Engineer: The target is a phage gp6-like head-tail connector protein from Lactobacillaceae. The sequences are below, with residues numbered sequentially along each chain.

Target: MAESLITDEMVAEFKAHMHITHSREDPYLRGLLETSAAAVMAITNDKALTDKRVVELVYQRARYAYNDQLEWFDANFQSMLMNLAIENYEGVPDQDNE
Starting nanobody: QVKLQQSGGGLVQPGGSLRLSCAASESISGINTMGWYRQAPGNQRELVATIADSGLELYADSVKGRFTISRDNAKNTVYLQMNNLEPGDTAVYYCNLNLVDIGTGKDDYWGQGTQVTVSS

The predicted pose of the binder on its target:
């Protein structure tokens, strides 16, 4: 059973950050959040969107995308993305010992 | 199921260069990050370099300026060019593919590992 990790609460919280009070764009905003979550999780090795710093990066990426500024997100957040990728990879390897 | 086949590696002298390759068994589409990790005996596996489908490259501080990650999407292959190698770079290097599907979570795929030894 496949369920999006982006909840209605997250959409509402993102709308509050953006000062959006209508629902006309809700499917679009959810899509931006879903795409942004996948991108941030793939870079930072986050597994479940439980780290609030990761969630904030998701909102920031979605905001950049909404404002047609997505090309600046990587550069502006590169250090935080790298730090989280290192922290979240606390290497329990799937590989056996040899 | 995606399989990652690594090639390259071997024994080099300090200051030498090696190029690692990692080919995926099928086309990689969607949101993903490929990368290289390494593990020396008795140590935890550590991030070396990653490259996202967006083109964002990340490097550990210990390899910046010496290693370059790149990918060729037409060949489903990621490369790690390692220059000015040092004894501290000696490790088993693992290729990684991180695919994220928002609906079901994520899939991690790992290559079989390749030994890099820097020794005089």
């Amino acid at each position: 059973m496949a369920e999006s990790l982006i909840t209605d609460e997250m959409v509402a919280e993102f709308k509050a950050h953006m000062h959006i009070t209508h629902s006309r764009e809700d499917p679009y905003l959810r899509g931006l959040l879903e795409t942004s979550a996948a991108a941030v999780m793939a870079i930072t090795n986050d597994k479940a969107l439980t780290d609030k710093r990761v969630v904030e990066l998701v909102y920031q990426r979605a905001r950049y995308a909404y404002n047609d500024q997505l090309e600046w997100f990587d550069a502006n957040f590169q250090s935080m993305l790298m730090n989280l990728a290192i922290e979240n990879y606390e290497g329990v390897p799937d590989q056996d010992n040899e | 199921q995606v399989k990652l086949q690594q090639s390259g590696g071997g024994l080099v002298q300090p200051g030498g260069s090696l190029r690692l390759s990692c080919a995926a068994s099928e086309s990689i589409s969607g949101i993903n990050t490929m990368g290289w990790y390494r593990q020396a005996p008795g140590n935890q596996r550590e991030l070396v370099a990653t490259i996202a489908d967006s083109g964002l490259e990340l490097y550990a501080d210990s390899v910046k300026g010496r290693f370059t990650i790149s990918r060729d999407n037409a060949k489903n292959t990621v490369y790690l060019q390692m220059n000015n190698l040092e004894p501290g770079d000696t490790a088993v290097y693992y290729c990684n593919l991180n695919l994220v599907d928002i609906g079901t979570g994520k899939d991690d795929y790992w290559g079989q590992g390749t030994q890099v030894t820097v020794s005089s």

Every structure and outcome discussed here is computed, not measured, so an experiment could show different binding.

The first candidate is L58Q, in CDR2. What does L58 do before the swap?

Analyst: The binder's L58 rests against M82, on a helix of the target. It is a greasy side chain meeting another greasy side chain. Q58 is close to leucine in length but ends in a polar amide.

Engineer: And how does it fare against the starting design?

Analyst: L58Q is strongly disfavored by the calculation, so L58 stays. The model doesn't settle on a placement it trusts for this variant, which means no new contacts can be read. A likely reason is polarity: an amide gains little beside M82 and gives up the hydrophobic contact.

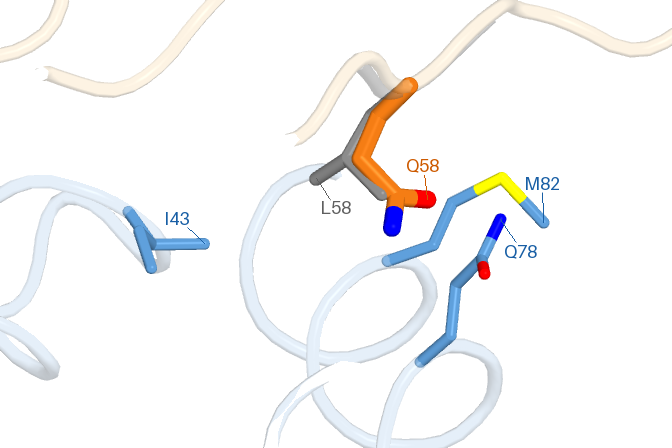
Close-up of L58Q laid onto the earlier design's pose, with target residues I43, Q78 and M82; the old side chain is gray, the new one orange and the target blue. Only one of the repeated predictions is pictured each time, with dashes for its possible hydrogen bonds; the description keeps to bonds found in a majority of the models.

Engineer: Next, two CDR3 swaps together: G103R + K106N. What are the old residues doing?

Analyst: G103 has no side chain to offer and only grazes the target's A2. K106 hydrogen-bonds to the backbone of the target's D46, but it also holds its positive charge close to the target's K47.

Engineer: So one swap adds a long charged side chain and the other removes a charge. What comes out?

Analyst: The pair is favored by the calculation, and both swaps are carried forward. R103 now lies against S4. N106 keeps the hydrogen bond to the D46 backbone and rests on K47 without repelling it. Elsewhere, the binder's I102 pairs backbone to backbone with L5, and its D108 forms a salt bridge with K47. Relief of the like-charge clash may contribute, but the swaps come as a pair, so neither can be given the credit.

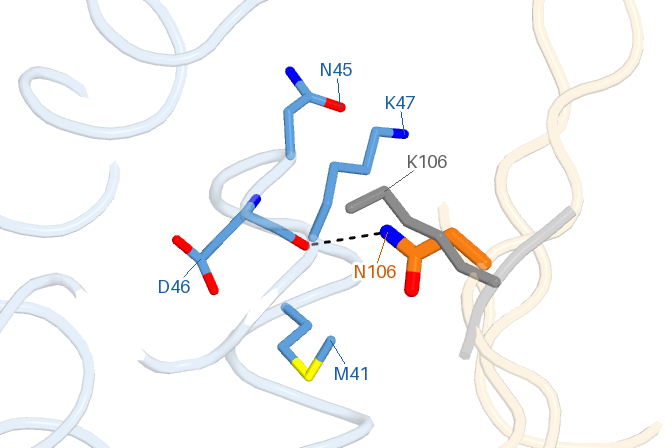
Close-up of K106N, with target residues M41, N45, D46 and K47.

Engineer: The next candidate is L56K + D108W, one swap in CDR2 and one in CDR3. What is at stake?

Analyst: L56 sits among the target's I43, D74 and Q78. D108 holds the salt bridge to K47 that has just appeared. So a greasy residue becomes positive, and an acidic one becomes a large aromatic.

Engineer: K56 could meet D74, at least on paper. Does it work?

Analyst: The calculation strongly disfavors the pair, and the working design is unchanged. There is no dependable pose, so whether K56 reaches D74 can't be said. The pair removes both a hydrophobic contact and a salt bridge, which may be why it suffers, but the result doesn't show which swap does the harm.

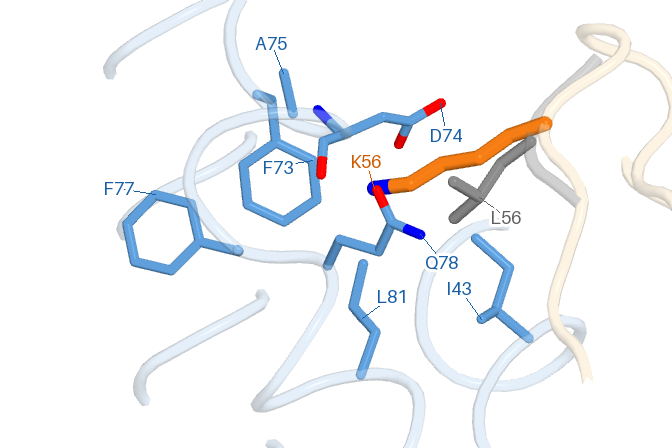
Close-up of L56K laid onto the earlier design's pose, with target residues I43, F73, D74, A75, F77, Q78 and L81.

Engineer: Now N32T, in CDR1. Does N32 matter to the interface?

Analyst: Its contact is slight, a light touch on the target's A42. Threonine is a little smaller and still polar.

Engineer: Which way does it go?

Analyst: Neither way: N32T is neither favored nor disfavored by the calculation, and N32 is kept. T32 touches A42 just as lightly. With so little contact before or after, a small polar exchange probably has little to act on.

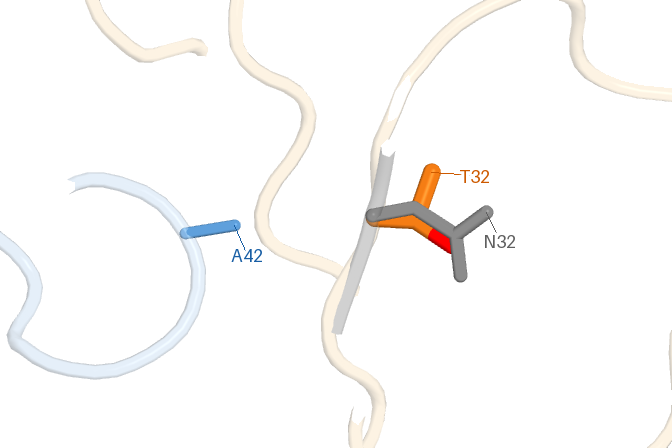
Close-up of N32T, with target residue A42.

Engineer: Then Y59L + N98M, in CDR2 and CDR3. What do those two residues contribute?

Analyst: Y59 makes only slight contact with M82. N98 does more, with its side chain hydrogen-bonding to the backbone of A42. Both swaps bring in greasy side chains.

Engineer: Is extra hydrophobic surface welcome here?

Analyst: Not in this combination, which is disfavored by the calculation and is dropped. M98 does find contact, lying against A42 and N45, but it can't replace the hydrogen bond. L59 still only grazes M82. The binder's E57 gains a backbone hydrogen bond to Q78, while I102 loses its backbone pairing with L5. The lost polar contact at 98 is a plausible cause, though the two swaps aren't separated.

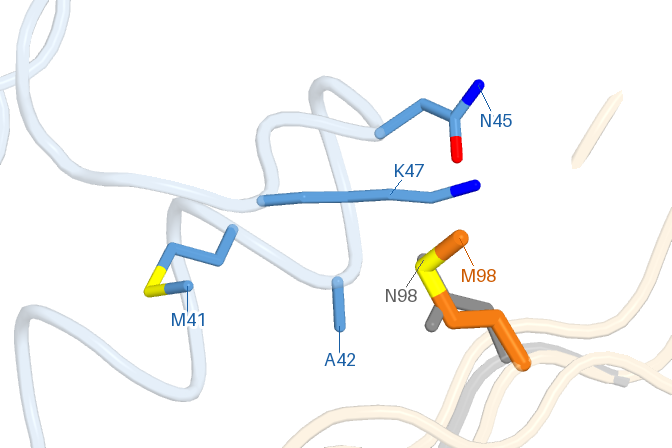
Close-up of N98M, with target residues M41, A42, N45 and K47.

Engineer: The next candidate is E57H, also in CDR2. What does E57 touch?

Analyst: Very little, just the edge of Q78. The swap trades a negative side chain for an aromatic ring that is mostly neutral.

Engineer: With so little contact, is it harmless?

Analyst: No, it is strongly disfavored by the calculation, and E57 stays. The model gives no reliable placement, and the slight contact E57 makes doesn't explain so large a drop. The cause is best left open.

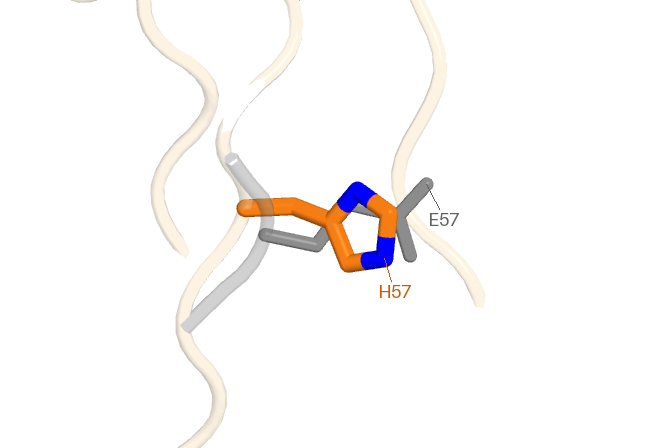
Close-up of E57H, where no target residue is close enough to be drawn.

Engineer: Back to position 58 with L58R. The leucine still sits on M82, so what changes with arginine?

Analyst: It is longer than leucine and carries a positive charge, so it asks more of the same greasy spot than glutamine does.

Engineer: Can it reach past M82 to something better?

Analyst: There's no sign of that. L58R is strongly disfavored by the calculation, again without a pose to trust, and L58 remains. Glutamine and arginine differ in size and charge, but both put a polar group where the leucine meets M82, which is the simplest inference for both results.

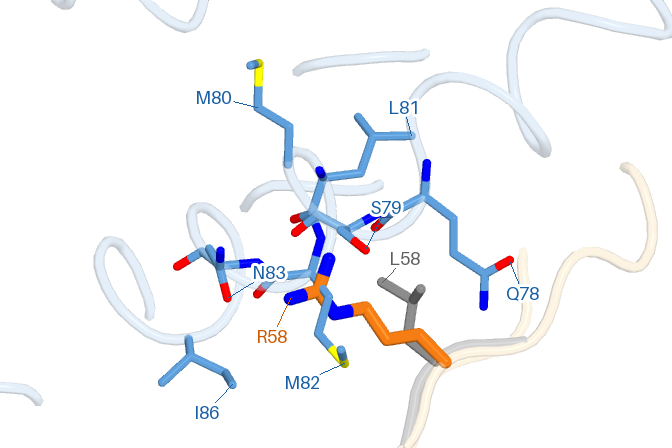
Close-up of L58R laid onto the earlier design's pose, with target residues Q78, S79, M80, L81, M82, N83 and I86.

Engineer: Now A52L, in CDR2. What does the small alanine do?

Analyst: A52 lies against the target's I43. Leucine keeps the greasy character and adds bulk.

Engineer: More contact with I43, then?

Analyst: More contact, yes, but A52L is disfavored by the calculation, and the alanine stays. L52 touches both A39 and I43, and the binder's T33 also comes to rest on I43. In exchange, L56 loses its hold on I43. The larger side chain probably crowds its neighbor, so the new contact is partly paid for by an old one.

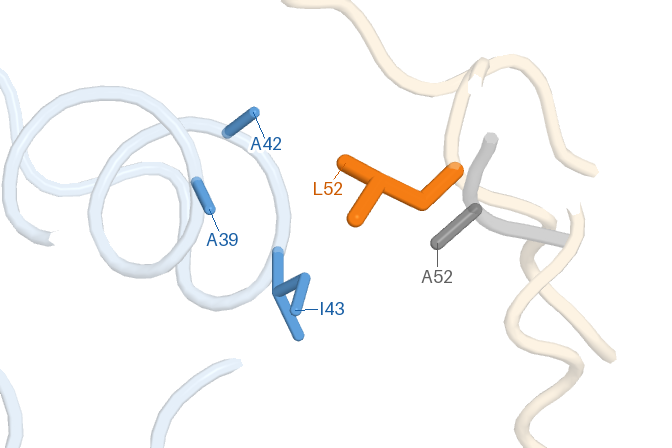
Close-up of A52L, with target residues A39, A42 and I43.

Engineer: Next is S54N + I102V, one in CDR2 and one in CDR3. What are they holding?

Analyst: S54 hydrogen-bonds to the target's D74. I102 pairs backbone to backbone with L5, and its side chain rests on L5, E34 and A37. Both swaps are conservative: polar for polar, and greasy for slightly smaller greasy.

Engineer: Is the chemistry close enough?

Analyst: It appears so, since the calculation has no preference between this candidate and the working design, which stays as it is. N54 keeps the hydrogen bond to D74. V102 keeps the pairing with L5 and sits against E34, A37 and A38. Similar side chains holding similar contacts would account for the tie.

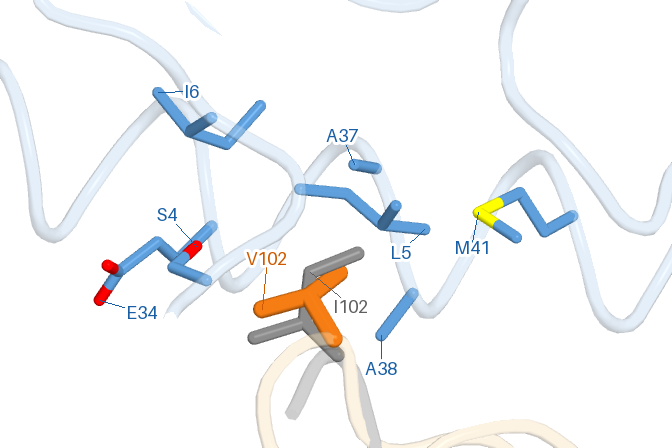
Close-up of I102V, with target residues S4, L5, I6, E34, A37, A38 and M41.

Engineer: Position 98 again, this time N98D alone. Asparagine and aspartate are nearly the same size, so what differs?

Analyst: The charge. N98 is neutral and hydrogen-bonds to the backbone of A42, whereas aspartate is negative.

Engineer: Does that matter?

Analyst: By this prediction, a great deal: N98D is strongly disfavored by the calculation, and N98 is retained. No pose is trustworthy enough to show where D98 goes. Because size barely changes, the added charge and the loss of the neutral amide are the likeliest reasons.

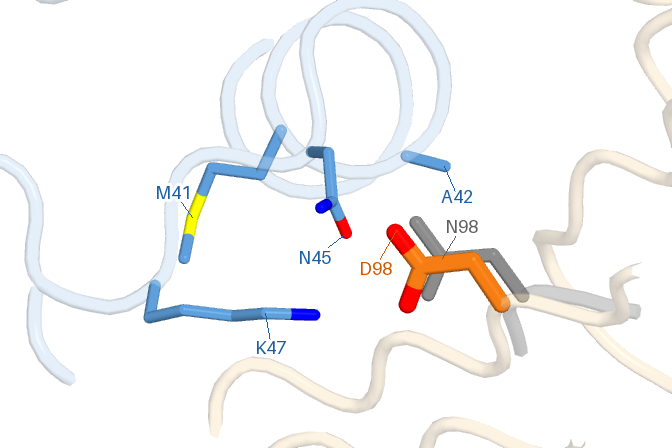
Close-up of N98D, with target residues M41, A42, N45 and K47.

Engineer: And A52P? The alanine there still rests on I43.

Analyst: Proline is also fairly small and nonpolar, but its ring restricts the backbone.

Engineer: So does it pass as a near match?

Analyst: It doesn't. A52P is strongly disfavored by the calculation, and A52 stays. The model offers no confident placement. Proline's rigidity may upset the shape of CDR2, though without a pose that remains a guess.

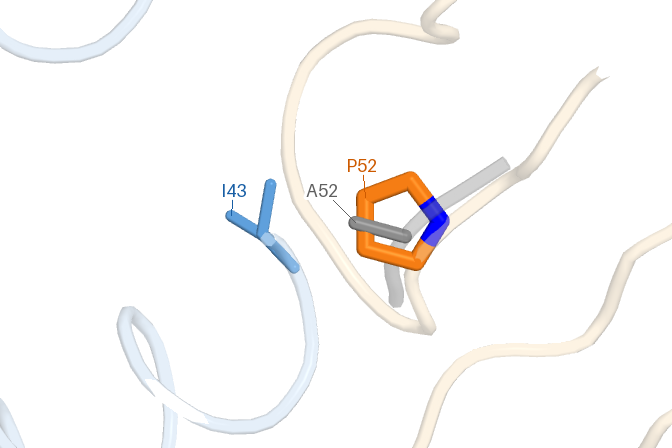
Close-up of A52P, with target residue I43.

Engineer: Now D108Y, in CDR3. That gives up the salt bridge with K47, doesn't it?

Analyst: Yes, that is D108's contact in the working design. Tyrosine offers no charge, but it brings a broad aromatic ring and a hydroxyl.

Engineer: Is that a fair trade?

Analyst: D108Y is strongly favored by the calculation and joins the working design. Y108 hydrogen-bonds to N45 and lies against V92 and P93. The binder's W110 also gains contact with V92 and D94, plus a hydrogen bond to the backbone of P93. There are losses: R45 leaves Y89, and N106 gives up both D46 and K47. The likely gain is an aromatic surface against V92 and P93, which outweighs one salt bridge.

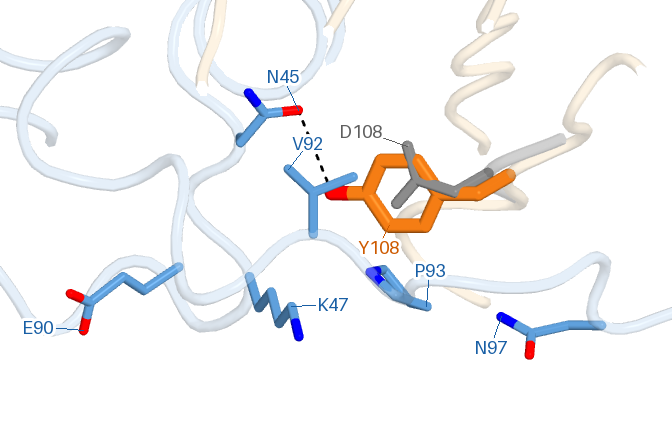
Close-up of D108Y, with target residues N45, K47, E90, V92, P93 and N97.

Engineer: Next, Y59N + D107S. Do these residues touch much?

Analyst: Hardly. Y59 grazes M82 and D107 grazes N97. The swaps remove a ring from CDR2 and a negative charge from CDR3.

Engineer: Does the loss of either show?

Analyst: Not in the total, as the pair is neither favored nor disfavored by the calculation, and it isn't carried forward. N59 still grazes M82, and S107 has no steady contact. E57 gains a backbone hydrogen bond to Q78. Both positions seem to lie at the margin of the interface, which fits the small effect.

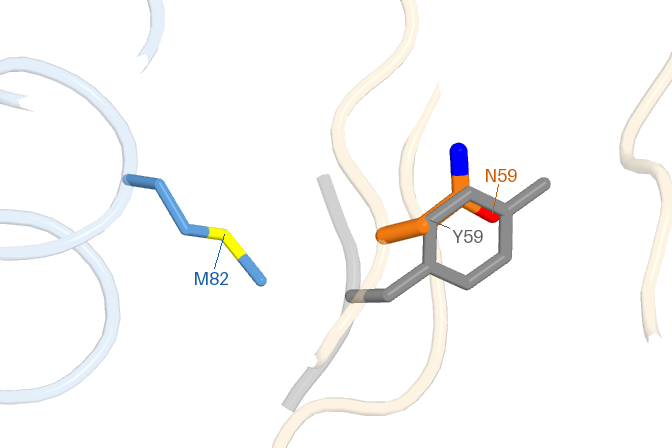
Close-up of Y59N, with target residue M82.

Engineer: The next candidate is Y109K, beside the new Y108. What does Y109 touch?

Analyst: Only the edge of the target's D96. Lysine swaps the ring for a long, flexible, positively charged chain.

Engineer: Next to an aspartate, does that charge help?

Analyst: It seems to. Y109K is favored by the calculation and is carried forward. K109 lies along D96 and hydrogen-bonds to the backbone of N97, while Y108 gains contact with N97. Opposite charges at 109 and D96 are a sensible explanation.

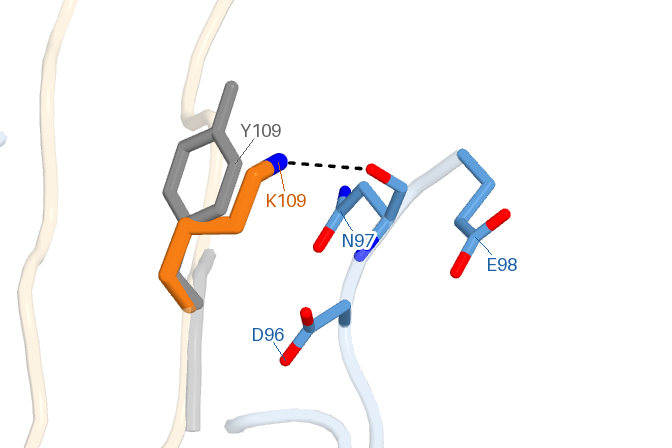
Close-up of Y109K, with target residues D96, N97 and E98.

Engineer: Now Y108T, which tests the tyrosine at 108. What does it hold at this point?

Analyst: Its side chain hydrogen-bonds to N45 and rests on V92, P93 and N97, and its backbone also bonds with N97. Threonine keeps a hydroxyl but loses the ring.

Engineer: Is the hydroxyl enough?

Analyst: Apparently not: Y108T is disfavored by the calculation, and Y108 stays. T108 hydrogen-bonds to K47 instead. Y37 and R45 move onto Y89, but E46 leaves it, N106 loses its backbone bond to N97, and K109 comes away from D96. Losing the ring's contact with V92 and P93 is the likely cost.

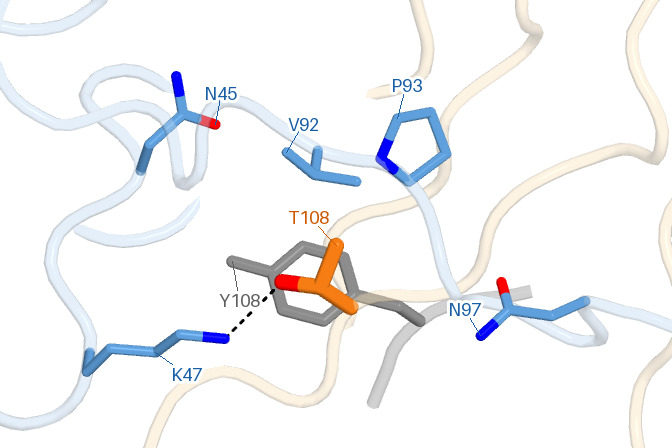
Close-up of Y108T, with target residues N45, K47, V92, P93 and N97.

Engineer: Then N98E + V100I, both in CDR3. What do they start from?

Analyst: N98 now hydrogen-bonds to both the A42 backbone and N45. V100 nestles against A38, M41 and A42. Glutamate is longer and negative, and isoleucine is only slightly bulkier than valine.

Engineer: How does the pair do?

Analyst: It is strongly disfavored by the calculation, so both old residues stay. There is no reliable pose to read. A negative charge at 98 is again the likelier problem, given N98D, but V100I is never tried alone and could share the blame.

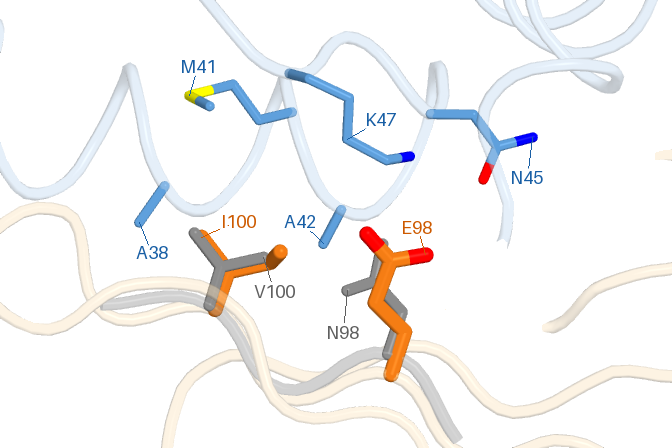
Close-up of N98E + V100I, with target residues A38, M41, A42, N45 and K47.

Engineer: Where does that leave the working design?

Analyst: The best design is the start plus G103R, K106N, D108Y and Y109K, all in CDR3. Taken together, they are strongly favored by the calculation over the start, with a confident predicted interface.

Best design: QVKLQQSGGGLVQPGGSLRLSCAASESISGINTMGWYRQAPGNQRELVATIADSGLELYADSVKGRFTISRDNAKNTVYLQMNNLEPGDTAVYYCNLNLVDIRTGNDYKWGQGTQVTVSS

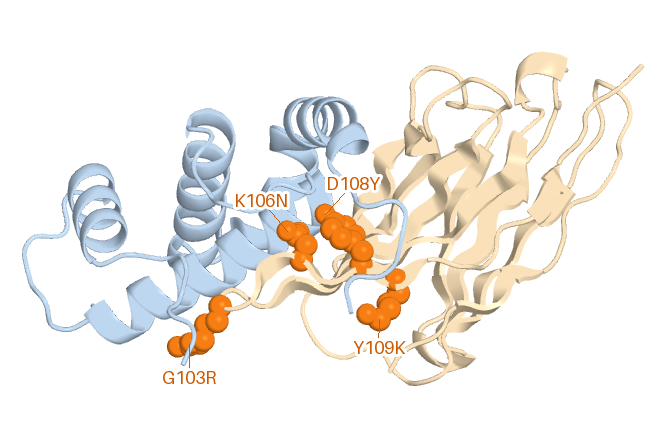
The whole final complex, with the target pale blue, the binder pale orange and the side chains that differ from the start as orange spheres.

Engineer: What does this target want from a binder?

Analyst: The predictions favor matching each patch with its own chemistry. In CDR2, keep a greasy residue at 58 against M82, since both polar replacements fail, and a small, flexible one at 52 beside I43. Leucine at 56 makes good contacts, but its one replacement is tested only alongside D108W. A short polar residue at 54 can reach D74.

In CDR3, 98 wants a neutral amide that bonds near A42 and N45. Avoid acids there; methionine also looks poor, though it is tried only in a pair. Greasy residues suit 100 and 102, where they meet the alanine-rich helix. An aromatic with a hydroxyl suits 108, facing N45, V92 and P93, and a positive charge suits 109, beside D96. Near K47, avoiding a positive charge at 106 is reasonable, but that swap arrives together with G103R.

Finally, slight contact doesn't guarantee freedom. Position 32 tolerates threonine, yet E57H fails badly for reasons the contacts don't reveal.